Designing a nanobody against a DUF1330 protein

A phenylalanine on a helix, with small alanines and a leucine nearby, marked the site on this target, a DUF1330 domain-containing protein from Rhodobacterales. Every structure and effect described here was predicted, and no binding measurements were involved.

Target sequence: MPNETTPKGYWVAHVDVNDMERYQAYIKAARPVLEEYEAKFLIRGGEREVREGAFKARTVVLEFKDFETAKACYDSVAYQNAKAFRDLVSTGDMHIIEGYGG

Starting nanobody: QVQLVESGGGLVQPGGSLRLSCAASGFTGGNTIMNWVRQPPGKGLEWVSGINVNSDLTVYADSVEGRFTIIRDNDKKMVYLQMTSLKTEDTAVYYCAKDSVYYDGGERTIRRHEGQGTQVTVSS

Predicted starting complex, target first:
Amino acid sequence: MPNETTPKGYWVAHVDVNDMERYQAYIKAARPVLEEYEAKFLIRGGEREVREGAFKARTVVLEFKDFETAKACYDSVAYQNAKAFRDLVSTGDMHIIEGYGG
Amino acid sequence: QVQLVESGGGLVQPGGSLRLSCAASGFTGGNTIMNWVRQPPGKGLEWVSGINVNSDLTVYADSVEGRFTIIRDNDKKMVYLQMTSLKTEDTAVYYCAKDSVYYDGGERTIRRHEGQGTQVTVSS
Repeated sequence: MPNETTPKGYWVAHVDVNDMERYQAYIKAARPVLEEYEAKFLIRGGEREVREGAFKARTVVLEFKDFETAKACYDSVAYQNAKAFRDLVSTGDMHIIEGYGG
Repeated sequence: QVQLVESGGGLVQPGGSLRLSCAASGFTGGNTIMNWVRQPPGKGLEWVSGINVNSDLTVYADSVEGRFTIIRDNDKKMVYLQMTSLKTEDTAVYYCAKDSVYYDGGERTIRRHEGQGTQVTVSS
């Protein structure tokens, strides 16, 4: 069980995919790493309506037990290997954010 | 200068095997992704397989997964494609490709270097 008083950690990304077939290779490679760090998809390219600003087409939000775990997953060798393939076939903006406890 | 030279193509029967080689020079082994791509007769380029610098991650197009194996030997500066269970639809010119990502003025740019290709023909 994660510490119940510890805020969750999040990956929040907006992504344009240039080659969906090669992007699937990234997804396949990343899945075991995400499972190891117990990441949970909260948003995975769902329907959206942009009200203000401009965003790349696809929104992805992953939840981790805490901010340090979210960073550790991203910085892991296994995830960075998978990301190298993603970078060839997509562009994105992504940050890691600590959740609001209240 | 990046230089990629493919070899090992030829004529094989369906169900046969073939191993392609790619001699690579003119770059360090940094964060480069090495790939095989192919061009079937009268069609555009199709991505086949990729491998990262340390060989700890390999990826394949669905059409070749389970039949083809990409291998990278940084000491010998070689990339290979071991092909088995070949089908007539695998007929194509096969190219070894180096992909690099860099940022120029805040925009992501992909540079690809390809060799001259090697012909694989799968025919009875």

Numbering ran sequentially along each chain, without an antibody scheme. At the start, the target's Phe85 was surrounded by binder Ile33, Asn52, Leu57 and Val59, and its Leu88 by binder Ile33, Asp99, Val101 and Ile110. Each trial edited the best design so far and was compared with it.

Trial 1, I33T, was predicted to be harmless but no help, and was not kept. Binder Ile33 had touched target Phe85 and Leu88, whereas the smaller threonine touched Ala84 and Phe85, apparently an even trade.

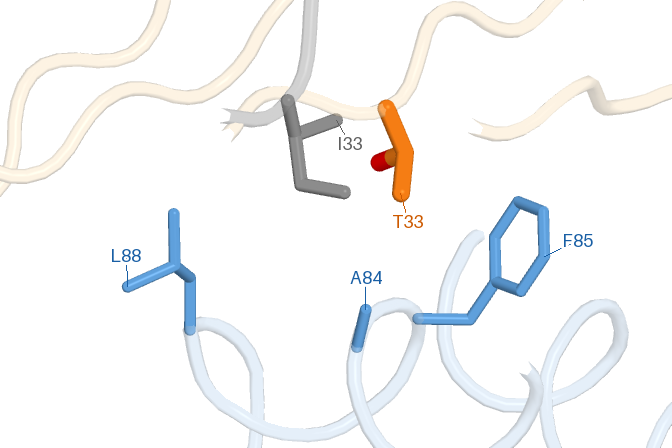
I33T beside target Ala84, Phe85 and Leu88, with the old side chain gray, the new one orange and the target's residues blue. Dashes in these pictures mark polar contacts in a single prediction; only those that persist from model to model count as bonds in the text.

Trial 2 combined G50I, L57I and V101W and ranked worse. Binder Gly50 had grazed target Phe85, Leu57 had rested on it, and Val101 had met Asp87 and Leu88. The edited binder could not be placed reliably, so crowding was only a guess. All three edits were dropped.

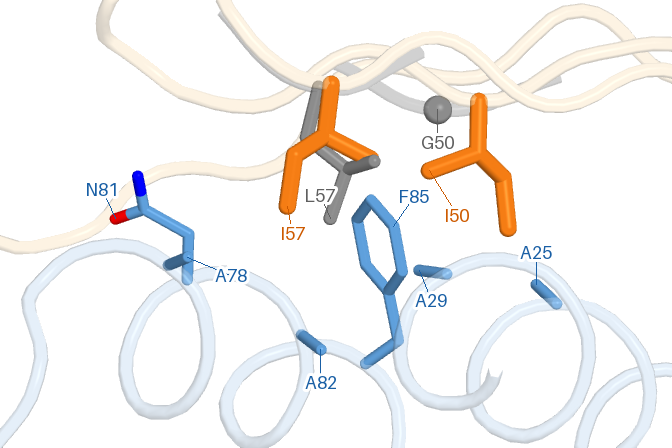
L57I and G50I near target Ala25, Ala29, Asn81, Ala82 and Phe85.

In trial 3, N52H came out ahead in the prediction and was kept. Where the asparagine had touched only target Phe85, the histidine also reached Asn81. Binder Ser55 met Asn81 too, and Ile33 added target Ala84. Broader packing along this helix may have outweighed the losses, which included binder Asp56's hydrogen bond to Asn81 and Asp99's salt bridge with target Arg22.

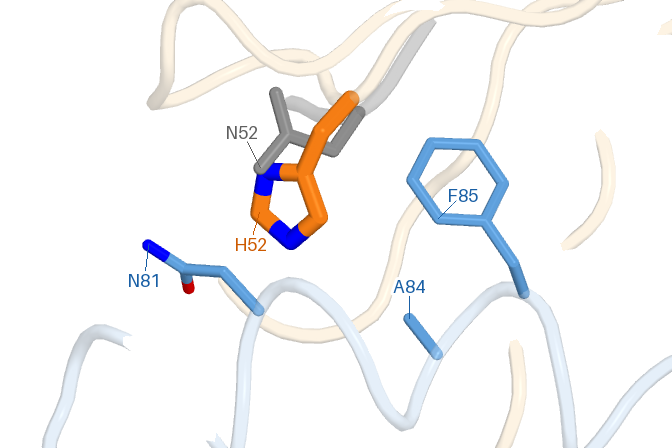
N52H with target Asn81, Ala84 and Phe85.

Trial 4, I110L, ranked about the same, so isoleucine stayed. Both isomers lay against target Leu88, which seemed to accept either shape.

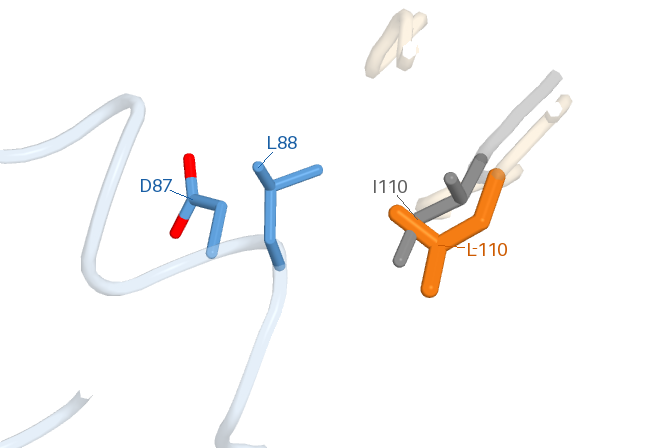
I110L beside target Asp87 and Leu88.

With D56G in trial 5, the design was expected to be a stronger binder and became the best design so far. Neither residue held a steady contact with the target, but binder His52 gained target Ala84 and Leu57 regained Ala29, while Tyr103 left Asp87. Glycine allows backbone angles that other residues resist, so it may have let the loop settle.

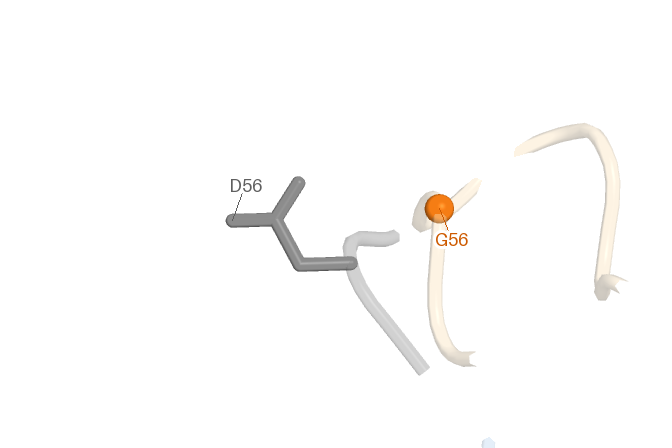
D56G, with no target residue close enough to draw.

Trial 6 brought T32I, V101I and R108K, which together were predicted to be helpful and were carried forward. The longer Ile101 added target Ala84 to Asp87 and Leu88. Lys108 kept arginine's hydrogen bonds to the backbone of target Asp87 and Ser90 and also leaned on Asp87, as binder Tyr103 now did again. Position 32 had no lasting contact either way. Fuller packing was a plausible cause, but no single edit could be credited.

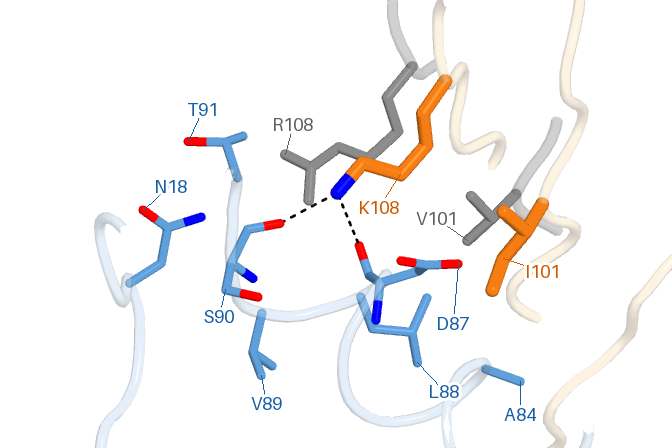
R108K and V101I near target Ala84, Asp87, Leu88 and Ser90.

R112K, in trial 7, came out level in the prediction and was not adopted. Binder Arg112 had sat near the likewise positive target Arg22, and lysine made no steady contact, so any repulsion it relieved was probably minor.

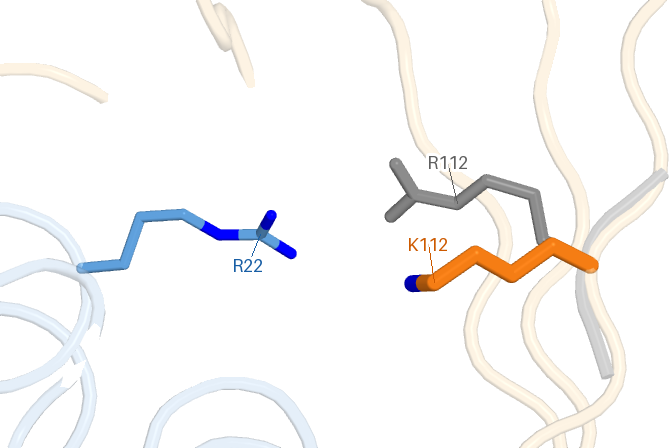
R112K with target Arg22.

Trial 8, H52L, was predicted to be harmful, and histidine stayed. Leucine touched the same target residues, Asn81, Ala84 and Phe85, but binder Ser55 lost Asn81 and Asp62 lost a backbone hydrogen bond with target Glu21, although Asp99's salt bridge returned. Since histidine had also beaten asparagine, its flat, polar ring perhaps fitted better than a side chain that was merely polar or greasy.

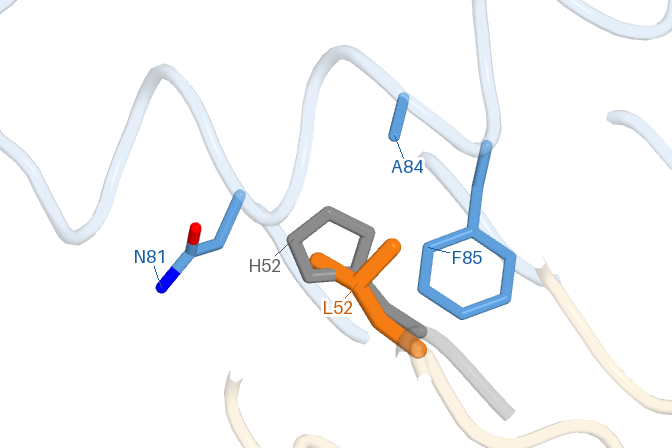
H52L beside target Asn81, Ala84 and Phe85.

In trial 9, N35V left the ranking about where it was and was set aside. Valine gave up the asparagine's hydrogen bond to target Arg22, while binder Tyr103 gained one to target Lys83. Either the lost bond mattered little or the new one made up for it.

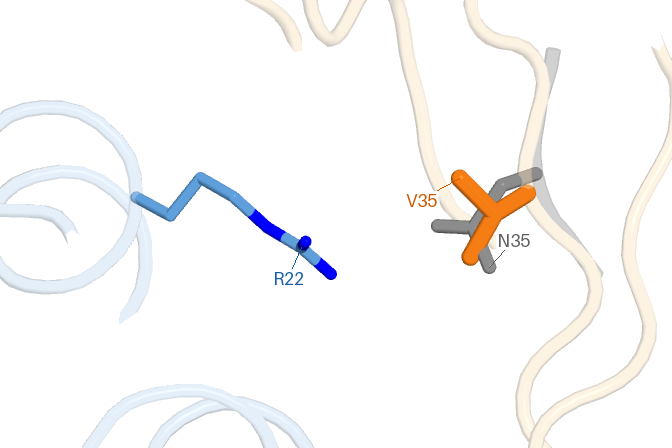
N35V with target Arg22.

Trial 10 joined L57F, I110V and R112E and came out far behind in the prediction, so none was kept. Phe57 retained target Ala29, Ala82 and Phe85 but lost Asn81. Val110 still touched target Leu88, Glu112 formed no salt bridge with target Arg22, and binder Asn35 lost its bond to that arginine. A rigid ring may have fitted poorly at 57, though the edits were not tested apart.

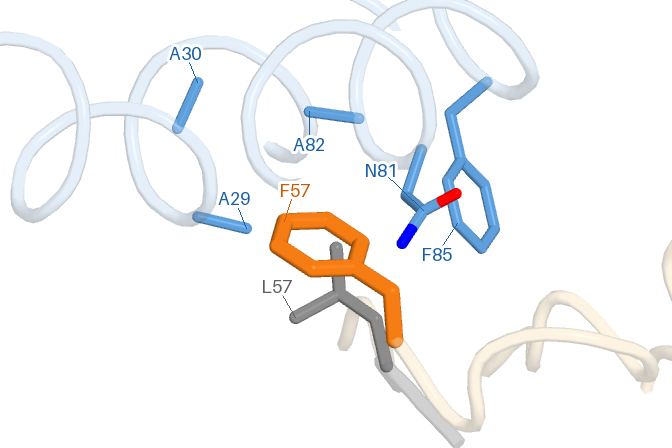
L57F among target Ala29, Asn81, Ala82 and Phe85.

After S55H in trial 11, the design was expected to be a far weaker binder, and serine stayed. Histidine kept the contact with target Asn81 and even added a hydrogen bond to it, while binder His52 lost target Ala84. The contacts did not explain so large a drop, but they showed that an extra hydrogen bond was no guarantee of progress.

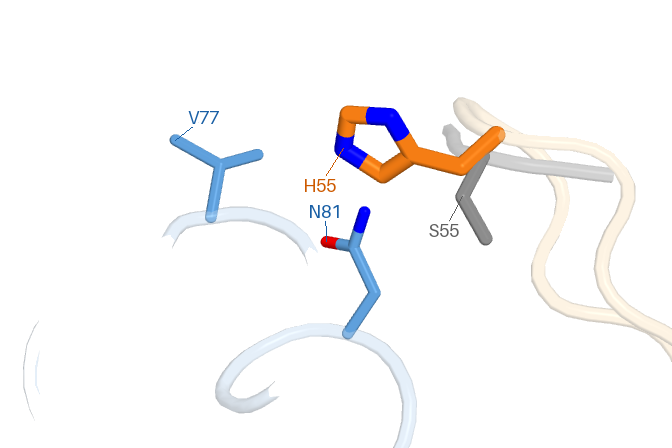
S55H near target Val77 and Asn81.

Trial 12, with I33L, V59I and I110L, ranked worse and was discarded. Each new side chain kept its predecessor's partners, yet binder Asn35 lost target Arg22 and Ile101 lost Leu88. Because I110L alone had been neutral in an earlier design, suspicion fell on the altered shapes at 33 and 59, both against target Phe85.

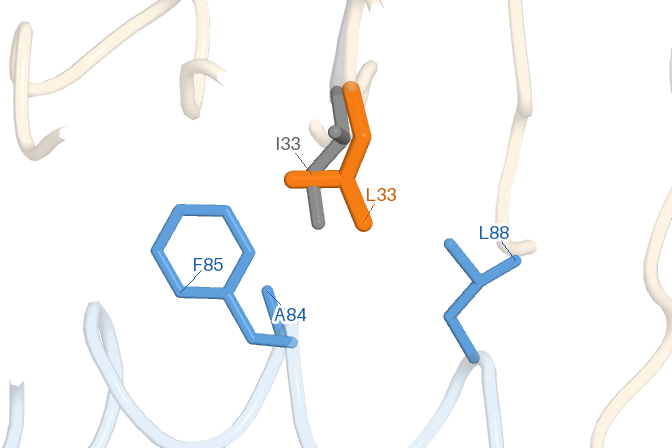
I33L with target Ala84, Phe85 and Leu88.

Y103W, in trial 13, was predicted to be harmless, with no gain to justify keeping it. Like tyrosine, tryptophan offered a ring and a hydrogen bond donor, and it both touched and bonded to target Asp87.

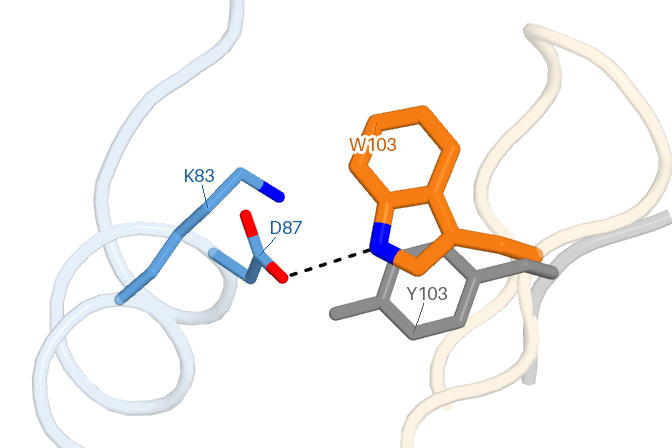
Y103W beside target Lys83 and Asp87.

Trial 14 made G29L, T58S and I110V, and the set came out behind in the prediction and was dropped. Position 29 had no steady contact before or after, and Ser58 lost threonine's faint touch on target Phe85. The shorter Val110 only brushed target Leu88, and binder His52 and Ile101 both lost target Ala84. Looser packing seemed likely, though no one edit could be blamed.

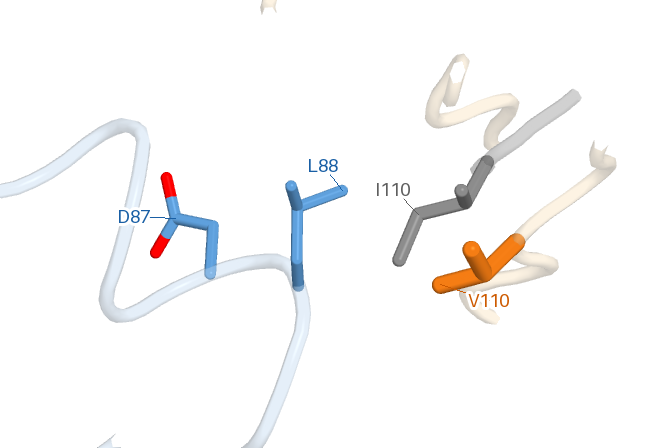
I110V near target Asp87 and Leu88.

In trial 15, I33F ranked far worse, so isoleucine remained. The ring met the same target residues, Ala84, Phe85 and Leu88, but binder Leu57 lost target Ala82 and Ile101 lost Ala84. As the smaller threonine had been tolerated earlier, the likely trouble was bulk that pushed neighbouring side chains off the helix.

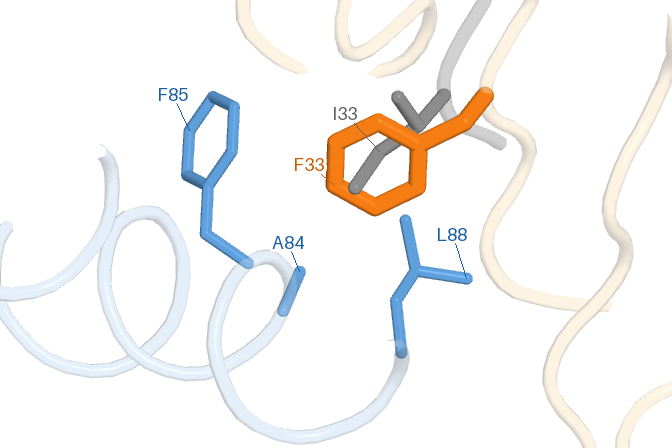
I33F beside target Ala84, Phe85 and Leu88.

Trial 16, N31D, made no real difference to the prediction and was not kept. Both side chains merely skimmed target Ala84, so the added charge probably had little to act on.

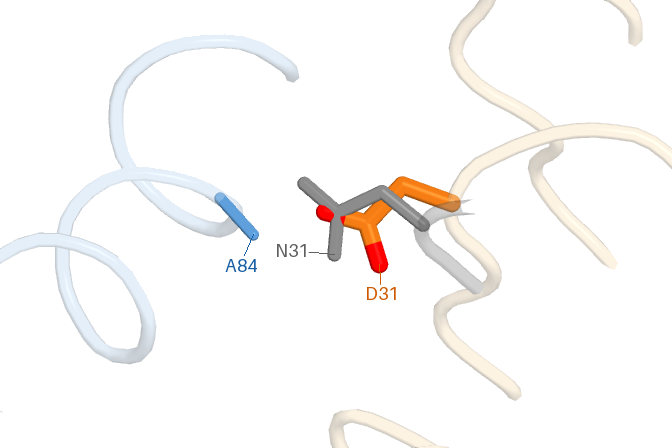
N31D with target Ala84.

Trial 17 combined L57W, D99F and R112D, which were predicted to be very harmful and were rejected. Binder Leu57 had nestled against target Phe85 and its neighbours, Asp99 had touched Leu88, and Arg112 had lain near Arg22. No dependable arrangement of the new complex emerged, so overfilling by the large rings remained conjecture.

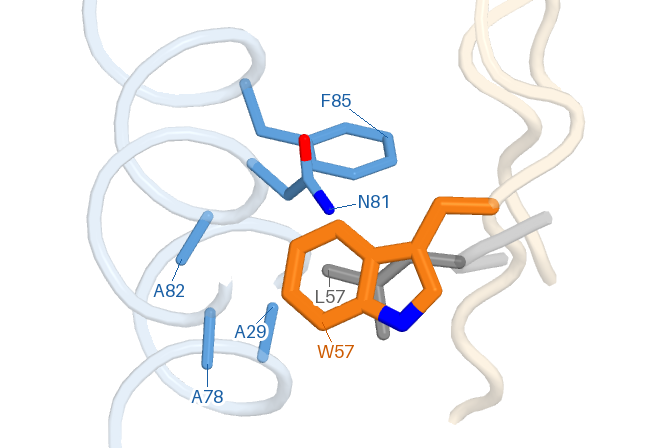
L57W among target Ala29, Ala78, Asn81, Ala82 and Phe85.

The best design overall came from trial 6 and carried T32I, N52H, D56G, V101I and R108K. It ranked far better than the start, and its interface was predicted with confidence.

Final nanobody: QVQLVESGGGLVQPGGSLRLSCAASGFTGGNIIMNWVRQPPGKGLEWVSGIHVNSGLTVYADSVEGRFTIIRDNDKKMVYLQMTSLKTEDTAVYYCAKDSIYYDGGEKTIRRHEGQGTQVTVSS

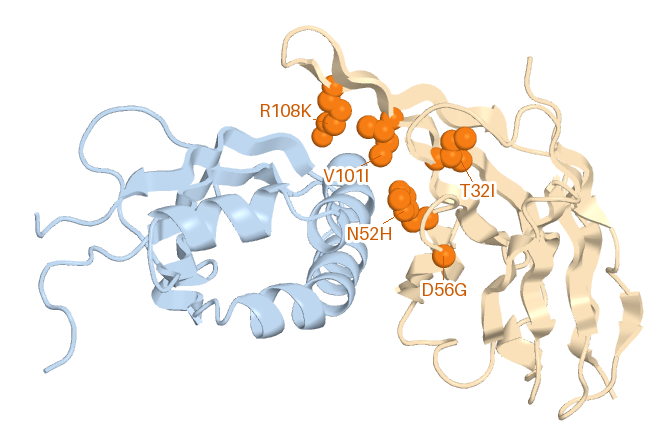
The whole final complex, with the target pale blue, the binder pale orange and the side chains that differ from the start as orange spheres.

The predictions favored a binder fitted closely to the target's helical face from Asn81 to Leu88. Around target Phe85, that meant modest aliphatic side chains at binder positions 33, 57 and 59 and histidine at 52, with a small serine at 55 and glycine at 56 in the adjoining loop. Target Leu88 was suited by isoleucine at binder position 101 and isoleucine or leucine at 110. Near target Asp87, the favored design held an aromatic hydrogen bond donor at 103 and a lysine at 108 that reached the target's backbone.

The clearest things to avoid were the larger rings tried at binder positions 33 and 55. Aromatics at 57 and valine at 110 were also suspect, though seen only in combinations. Single edits near target Arg22 changed little, so the predictions appeared to reward fit along the helix more than charge tuning at its edge.